# Substitutions in a nanobody modelled against a Portuninae decarboxylase

The target was 2-oxo-4-hydroxy-4-carboxy-5-ureidoimidazoline decarboxylase from Portuninae.

Target sequence: MSHVNSLSDEDFITTFGNLVENCPLVAASVVSCRPFNSLMHLHAEICSFIDELPLKGREGILRGFSMLGLPSLQQTEESRRESKVAGVPELVKSHGTEFNNLNKSYSLKFGFPFVICTWLNKEEDILHGLRSRLHNSPEEELHTGIEEVKKIALLRLKNLVSDDMDSKM

Starting nanobody, numbered sequentially along the chain: QVQLAETGGGLVQPGGARTLSCAASESLSSNTVLGWYRQAPGKPRELVAEINVFGIAIYGDSLKGRFTISRDNAANTVNLQMNNLAPEDTALYYCNALVTTRRYREQYWGQGTQVTVSS

Modelled complex:
């Protein structure tokens, strides 16, 4: 943590600016909360910022994510790596029509893309989650989607810190 | 005001096991980080383990994989399972809760429970 706490404000925001996908505002909002006591402290500040946003702000965070399985030249490196590890290319190959139709139905119903935190080849979990969560109320799915954003942020944070930091998982 | 109460300390033989438990006096927010710290005589307080609401844990470097933290969000408790205890694990063990909001951060500490590993 001492390295993170010693970064300039600019370097901190550059380093952590995609913990929440396409939302560097989150890193900017917590940089002044330094010094952090631990990786979990930094993550807790991020979560608290997100939870205190108004309803439209939390929806805006979800809208910053790309639709799973949709190729894009503007996809972030973090998003591309996570999709590959989760087995999304294999899912598109084996169940592409259903997966794409469910994604479109989800986005139409809720006004934001389907967000799920996975890190291994979990094709069944992704499809099952998409099928089942489509039936949630808008209020339930906003909450569920934001909880997945928080998990993604923690995993991204662990990856960034594990290279040169004294953290253990 | 959150109050934390540790239980499970005491005298343990080398190689033994012990489970510490900590109960919070009230329901904790979903952003609360629960953890265990320890302080041996003449040493600074050090992190043993932390766990968030998702059950994701971080451990201190000195533990050699012998300790496991868990939490029960419904019961407002956090537990530390300690295995293969050695004399260097002798310390006062503190429960900790880090409660955060956008403008507010509070750490709450228990009174500590002594674990003594006899040589």
């Amino acid at each position: 943590m001492s390295h993170v706490n010693s970064l300039s404000d600019e370097d901190f925001i550059t380093t952590f600016g995609n913990l929440v996908e396409n939302c560097p505002l989150v890193a900017a909002s917590v940089v002044s909360c330094r010094p952090f006591n631990s990786l979990m402290h930094l993550h807790a500040e991020i979560c608290s910022f997100i939870d205190e946003l108004p309803l439209k702000g939390r929806e805006g965070i979800l809208r910053g994510f790309s639709m799973l399985g949709l190729p894009s030249l503007q996809q972030t490196e973090e998003s591309r790596r996570e999709s590959k590890v989760a087995g999304v290319p294999e899912l598109v190959k084996s169940h592409g029509t259903e997966f794409n139709n469910l994604n479109k139905s989800y986005s139409l119903k809720f006004g934001f893309p389907f967000v799920i935190c996975t890190w291994l080849n979990k094709e069944e979990d992704i499809l099952h989650g998409l099928r089942s969560r489509l039936h949630n109320s808008p209020e339930e799915e906003l909450h569920t989607g934001i909880e997945e954003v928080k998990k993604i942020a923690l995993l991204r944070l662990k990856n960034l810190v594990s290279d040169d930091m004294d953290s253990k998982m | 005001q959150v109050q934390l109460a540790e239980t499970g300390g005491g005298l343990v033989q080398p190689g033994g096991a012990r489970t510490l438990s900590c109960a919070a006096s009230e329901s904790l927010s979903s952003n609360t980080v629960l953890g265990w710290y320890r302080q041996a005589p003449g040493k600074p307080r050090e992190l043993v383990a932390e766990i968030n609401v998702f059950g994701i844990a971080i451990y201190g470097d000195s533990l050699k994989g012998r300790f496991t933290i868990s939490r029960d969000n419904a019961a407002n408790t956090v537990n530390l399972q300690m295995n293969n205890l050695a004399p260097e694990d002798t310390a006062l063990y503190y429960c900790n809760a880090l409660v955060t909001t956008r403008r507010y951060r509070e750490q709450y500490w228990g009174q500590g429970t002594q674990v003594t590993v006899s040589s």

All structures here were computed, so every effect on binding is a prediction rather than a measurement.

## Round 1: F54W

The effect of F to W at position 54, in CDR2, was predicted to be stronger binding. Both rings lay against target K150 and K151, but tryptophan exchanged E147 for H43 as the pose shifted. The larger ring may have covered the lysines' aliphatic stems better. W54 entered the baseline.

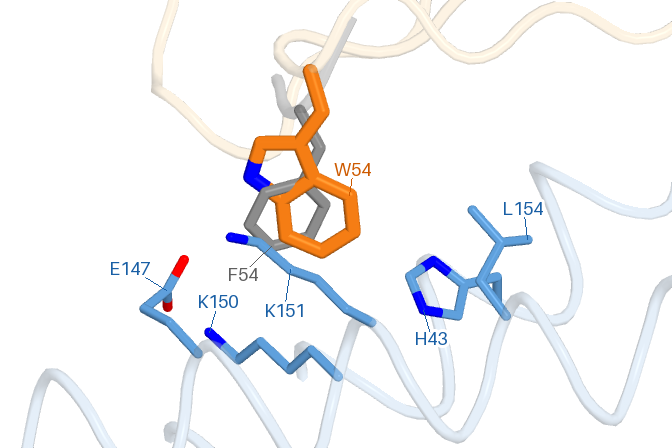
F54W, with the old side chain gray, the new one orange, and target residues including H43, K150 and K151 blue. Dashes in these pictures mark polar contacts in a single prediction; the description keeps to bonds found in a majority of the models.

## Round 2: W54F and R105Y

Modelling placed W to F at position 54, with R to Y at position 105, level with the baseline. The pose shifted, and F54 returned to target E147. In CDR3, Y105 gave up arginine's salt bridge to target E45 and leaned on H41. Tyrosine may have offset the smaller ring, but it was not tested alone. Neither was kept.

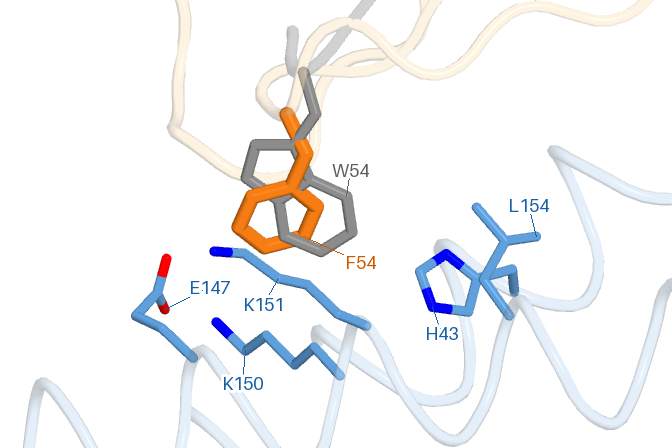
W54F beside target H43, E147, K150 and K151.

## Round 3: T100V and R102G

T to V at position 100 and R to G at position 102 yielded a tighter predicted binder. Both old CDR3 residues had only grazed the target. Valine, with a methyl in place of threonine's hydroxyl, settled against target A44 and E45, while the glycine backbone hydrogen-bonded to S48. Either could have supplied the gain, and both were carried forward.

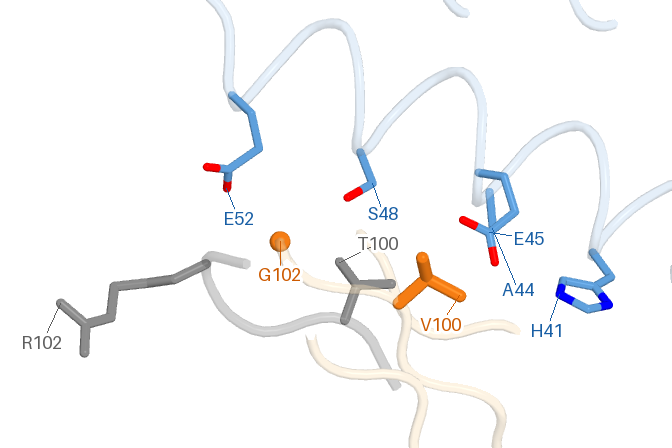
T100V and R102G near target A44, E45, S48 and E52.

## Round 4: L98E and G102V

Versus the baseline, the variant with L to E at position 98 and G to V at position 102 was predicted to be a far weaker binder. E98 still met target H41 and added a hydrogen bond to N37. V102 kept the backbone bond to target S48 and reached E52. The contacts did not explain the drop, though partly burying a charge or constraining the loop could have.

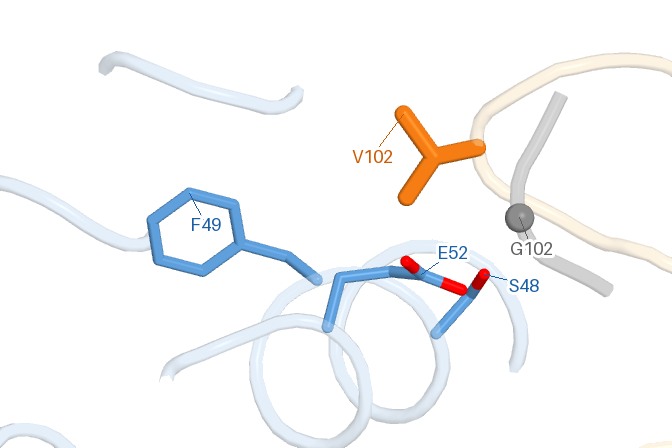
G102V near target S48, F49 and E52.

## Round 5: V100T and T101R

V to T at position 100, with T to R at position 101, left predicted binding about the same. T100 only brushed target A44, and R101 found no lasting partner where threonine had grazed S48. New hydrogen bonds, from binder E50 to the target M40 backbone and binder R105 to target S48, may have compensated. The baseline stood.

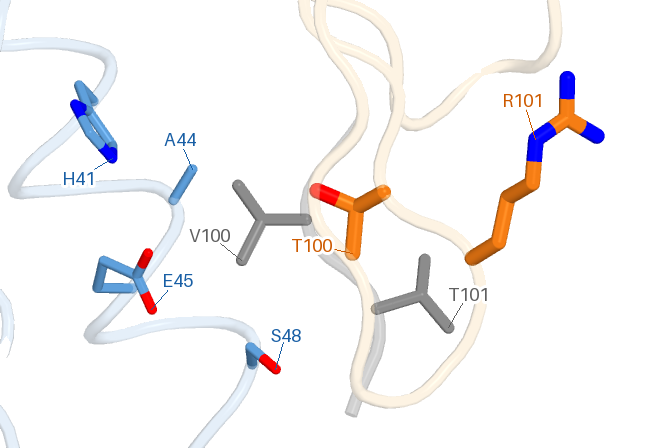
V100T and T101R near target A44, E45 and S48.

## Round 6: G55N and I58W

The model put G to N at position 55, with I to W at position 58, above the baseline. Position 55 made no steady contact either way. W58 retained isoleucine's hold on target L39 and M40 and extended to K158 and V161, while the binder's A57 backbone gained a hydrogen bond to K158. Wider nonpolar coverage seemed the likelier cause, although N55 could have influenced the loop's shape. Both were kept.

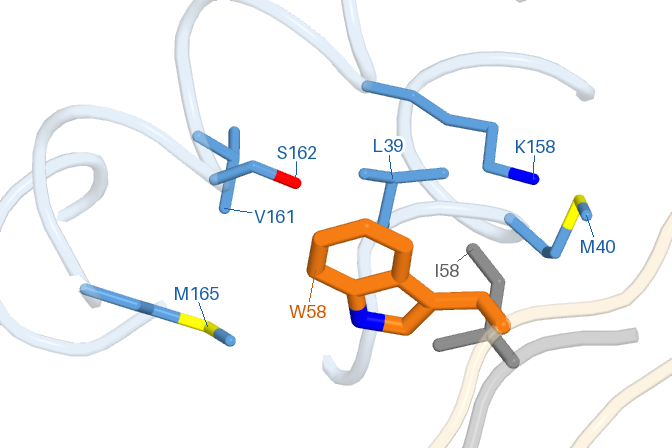
I58W among target L39, M40, K158 and V161.

## Round 7: A57L and L98G

A to L at position 57 and L to G at position 98 gave a much looser binder in prediction. L57 preserved the backbone bond to target K158, but G98 hardly reached H41, which leucine had covered. That lost packing was a plausible cause, though the substitutions were not separated. Both were dropped.

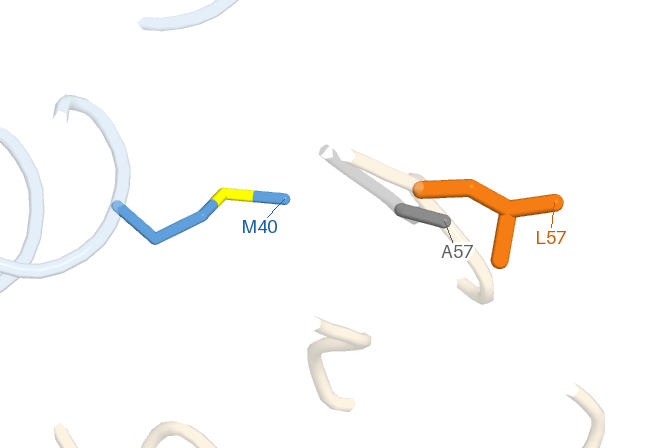
A57L with target M40.

## Round 8: E50L

With E to L at position 50, the nanobody was expected to bind far more weakly than the baseline. The CDR2 glutamate had hydrogen-bonded to target S38 and the M40 backbone while resting against M40. Leucine cannot make those side-chain bonds, and the model found no reliable pose, suggesting that E50 anchored the interface.

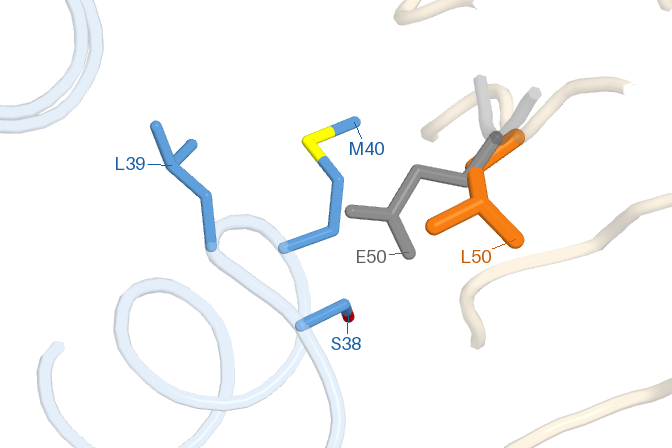
E50L beside target S38, L39 and M40.

## Round 9: V33F and E50D

The effect of V to F at position 33, with E to D at position 50, was predicted to be much weaker binding. F33, in CDR1, extended from target M40 to H41. D50 kept the bond to target S38 but lost the one to the M40 backbone, and binder W58 left target K158. The shorter acid may have lacked reach, or the ring may have crowded the site.

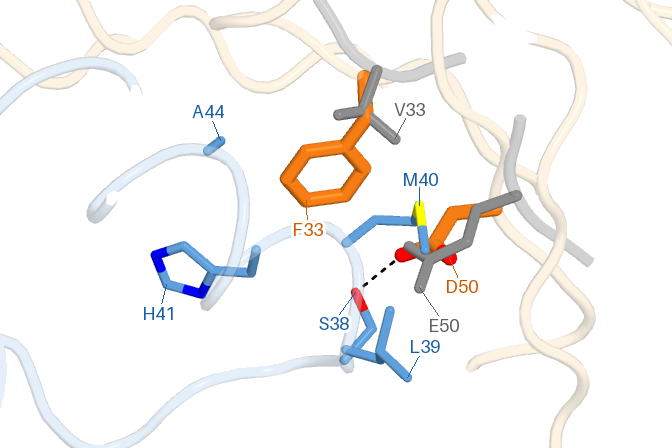
V33F and E50D around target S38, M40 and H41.

## Round 10: L98I and G102E

L to I at position 98, with G to E at position 102, was computed to fall far below the baseline. I98 still touched target H41. E102 lost the backbone bonds that glycine by then made to target S48 and E52, and lay against E52 instead. Repulsion between the acids was plausible, but isoleucine's different branching could also have mattered.

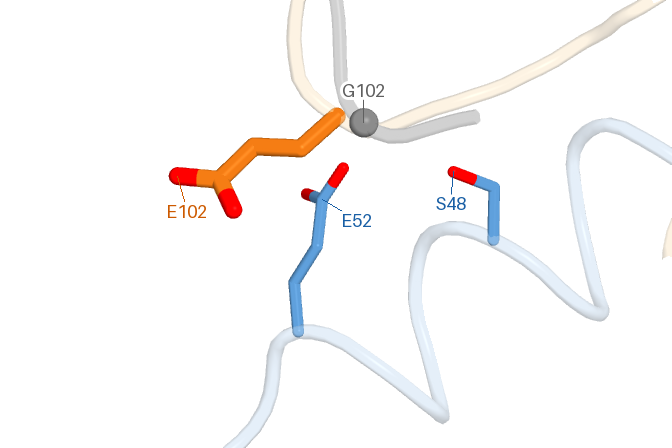
G102E beside target S48 and E52.

## Round 11: V33I

V to I at position 33 produced a looser predicted binder. Isoleucine met target M40 as valine had, while binder N31 lost a hydrogen bond to target D51. The extra carbon gained no new partner and perhaps disturbed a snug fit, so valine stayed.

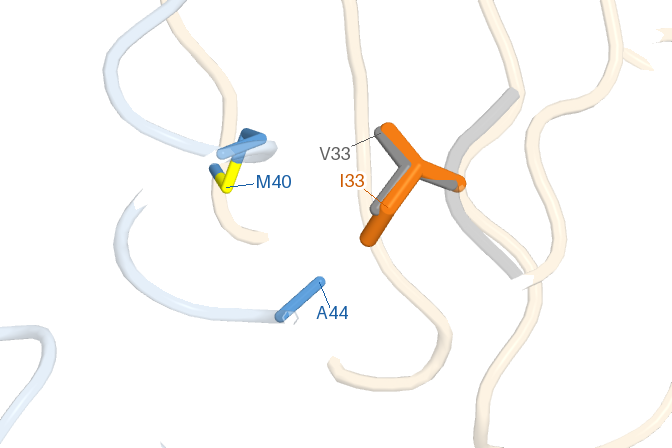
V33I near target M40 and A44.

## Round 12: I56T

Against the baseline, the variant with I to T at position 56 was modelled as much the weaker binder. Isoleucine had lain against target L154 and K158. Threonine touched M40 and L154 instead, and binder A57 lost its bond to K158. A smaller, polar side chain apparently suited this greasy patch poorly.

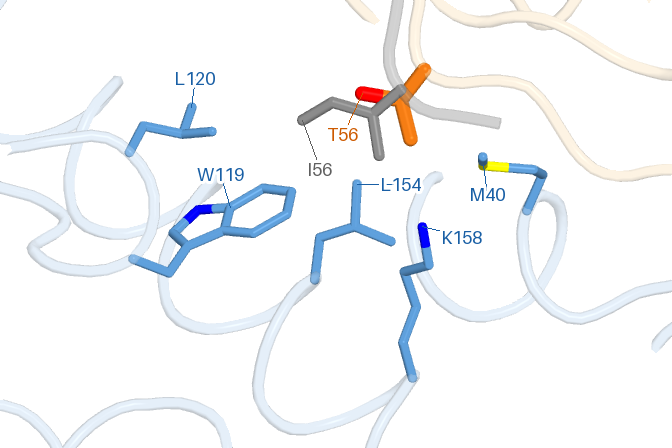
I56T among target M40, L154 and K158.

## Round 13: V33T and I56T

V to T at position 33, together with I to T at position 56, was predicted to weaken binding greatly. T33 stayed on target M40, and T56 touched M40, W119, L154 and K158. More neighbours did not rescue threonine, consistent with a cost for burying its hydroxyl. Since I56T had fared badly alone, T33 could not be judged.

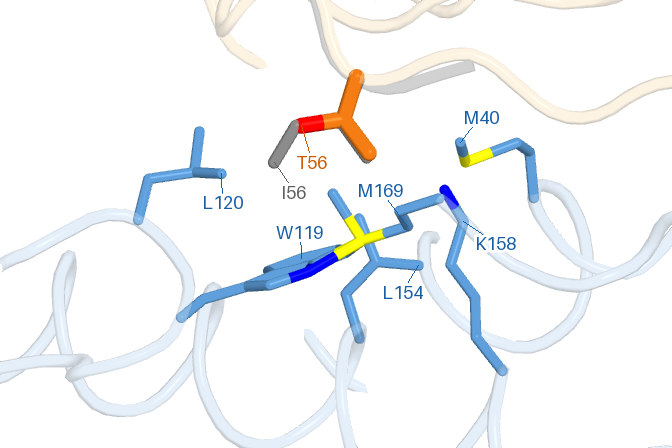
I56T near target M40, W119, L154 and K158.

## Round 14: W54L

Modelling placed W to L at position 54 far below the baseline. Leucine kept target K150 but lost H43 and K151, and binder N31, E50 and A57 each lost a hydrogen bond. Hydrophobicity alone seemed insufficient without a broad ring.

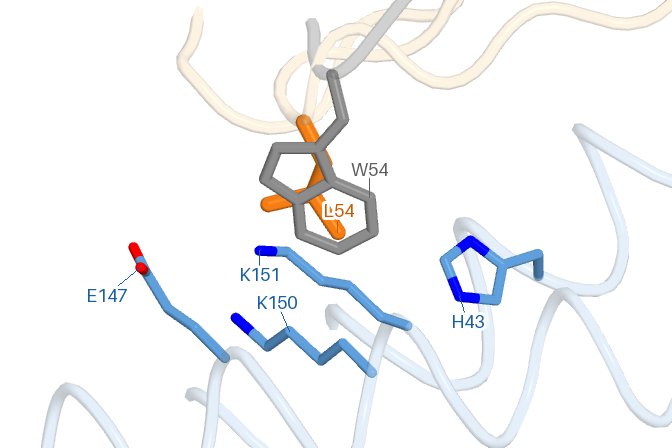
W54L beside target H43, K150 and K151.

## Round 15: N31L

N to L at position 31, in CDR1, yielded a tighter binder in the model. Asparagine had hydrogen-bonded to target D51, whereas leucine had no steady contact. Binder E50 gained a bond to the target L39 backbone, while binder W58 lost target V161 and binder G102 lost its bond to target S48. The contacts did not clearly explain the gain, which may have been indirect. L31 joined the baseline.

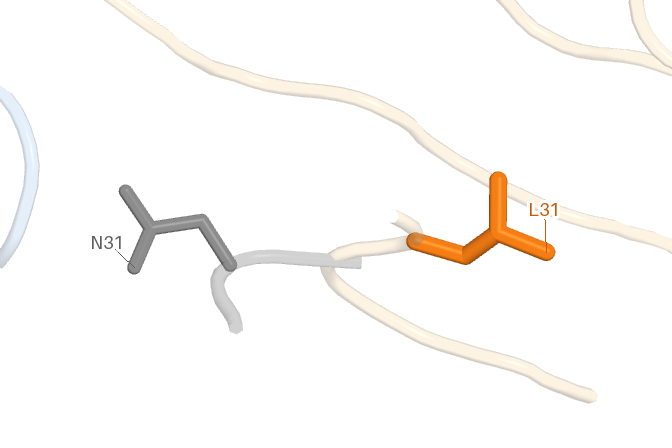
N31L, with the old binder laid onto the new pose and no target residue close enough to draw.

## Round 16: V100F

The variant with V to F at position 100 was expected to be about as good a binder as the baseline. The ring added target H41 to A44 and E45, but binder R105 lost its packing against E45. The site apparently had room for bulk without rewarding it, and valine remained.

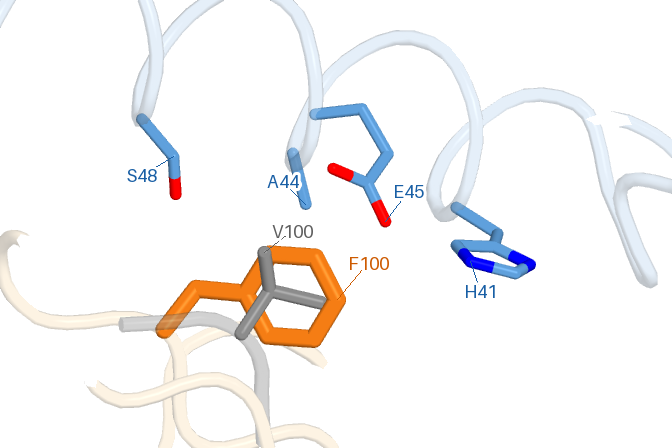
V100F against target H41, A44 and E45.

## Round 17: W54H and R105H

The effect of W to H at position 54, with R to H at position 105, was predicted to be far weaker binding. H54 merely grazed target E147, abandoning H43, K150, K151 and L154. H105 replaced the salt bridge to target E45 with a hydrogen bond. Given the result with L54, the lost tryptophan was the likelier cause, though it was not isolated here.

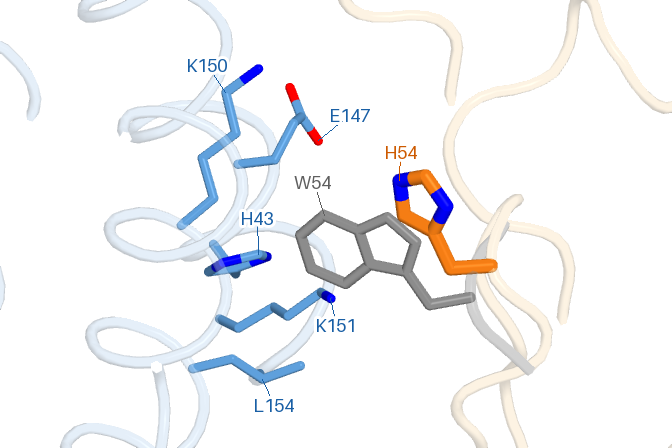
W54H near target H43, E147, K150, K151 and L154.

## What the predictions favored

The best design came from round 15 and carried N31L, F54W, G55N, I58W, T100V and R102G. It had a confidently modelled interface and was predicted to bind far better than the starting nanobody.

Final sequence: QVQLAETGGGLVQPGGARTLSCAASESLSSLTVLGWYRQAPGKPRELVAEINVWNIAWYGDSLKGRFTISRDNAANTVNLQMNNLAPEDTALYYCNALVVTGRYREQYWGQGTQVTVSS

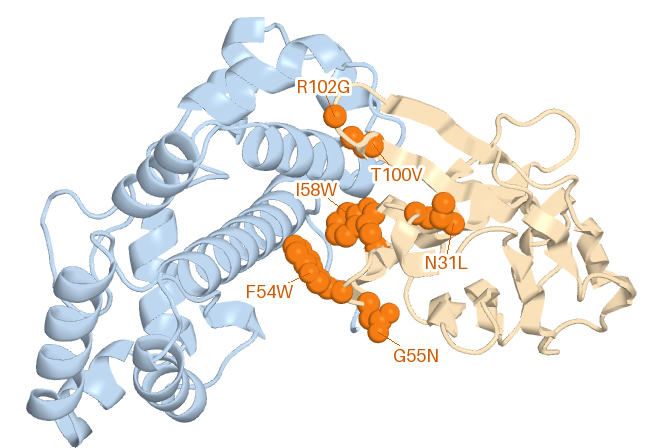
The final complex, with the target pale blue, the binder pale orange and the substituted side chains as orange spheres.

The predictions favored a polar anchor surrounded by nonpolar packing. Binder E50 supplied the anchor, reaching target S38 and the backbone of L39 and M40. Around it, the target preferred tryptophan at binder position 54 over H43, K150, K151 and L154, isoleucine at 56 against L154, and compact valine at 33 against M40. W58, introduced together with N55, covered target L39 and K158.

In CDR3, the favored designs had L98 on target H41, valine or phenylalanine at 100 over A44 and E45, and glycine at 102. Every replacement of L98 or G102 fared badly, although always alongside another substitution. Binder R105 paired with target E45, but that salt bridge was not shown to be essential, and leucine was preferred at binder position 31 despite making no steady contact.

The predictions argued against removing the acid at 50, placing small side chains at 54 or threonine at 56, and enlarging 33. More tentatively, they disfavored shortening the acid at 50 or setting another acid beside target E52.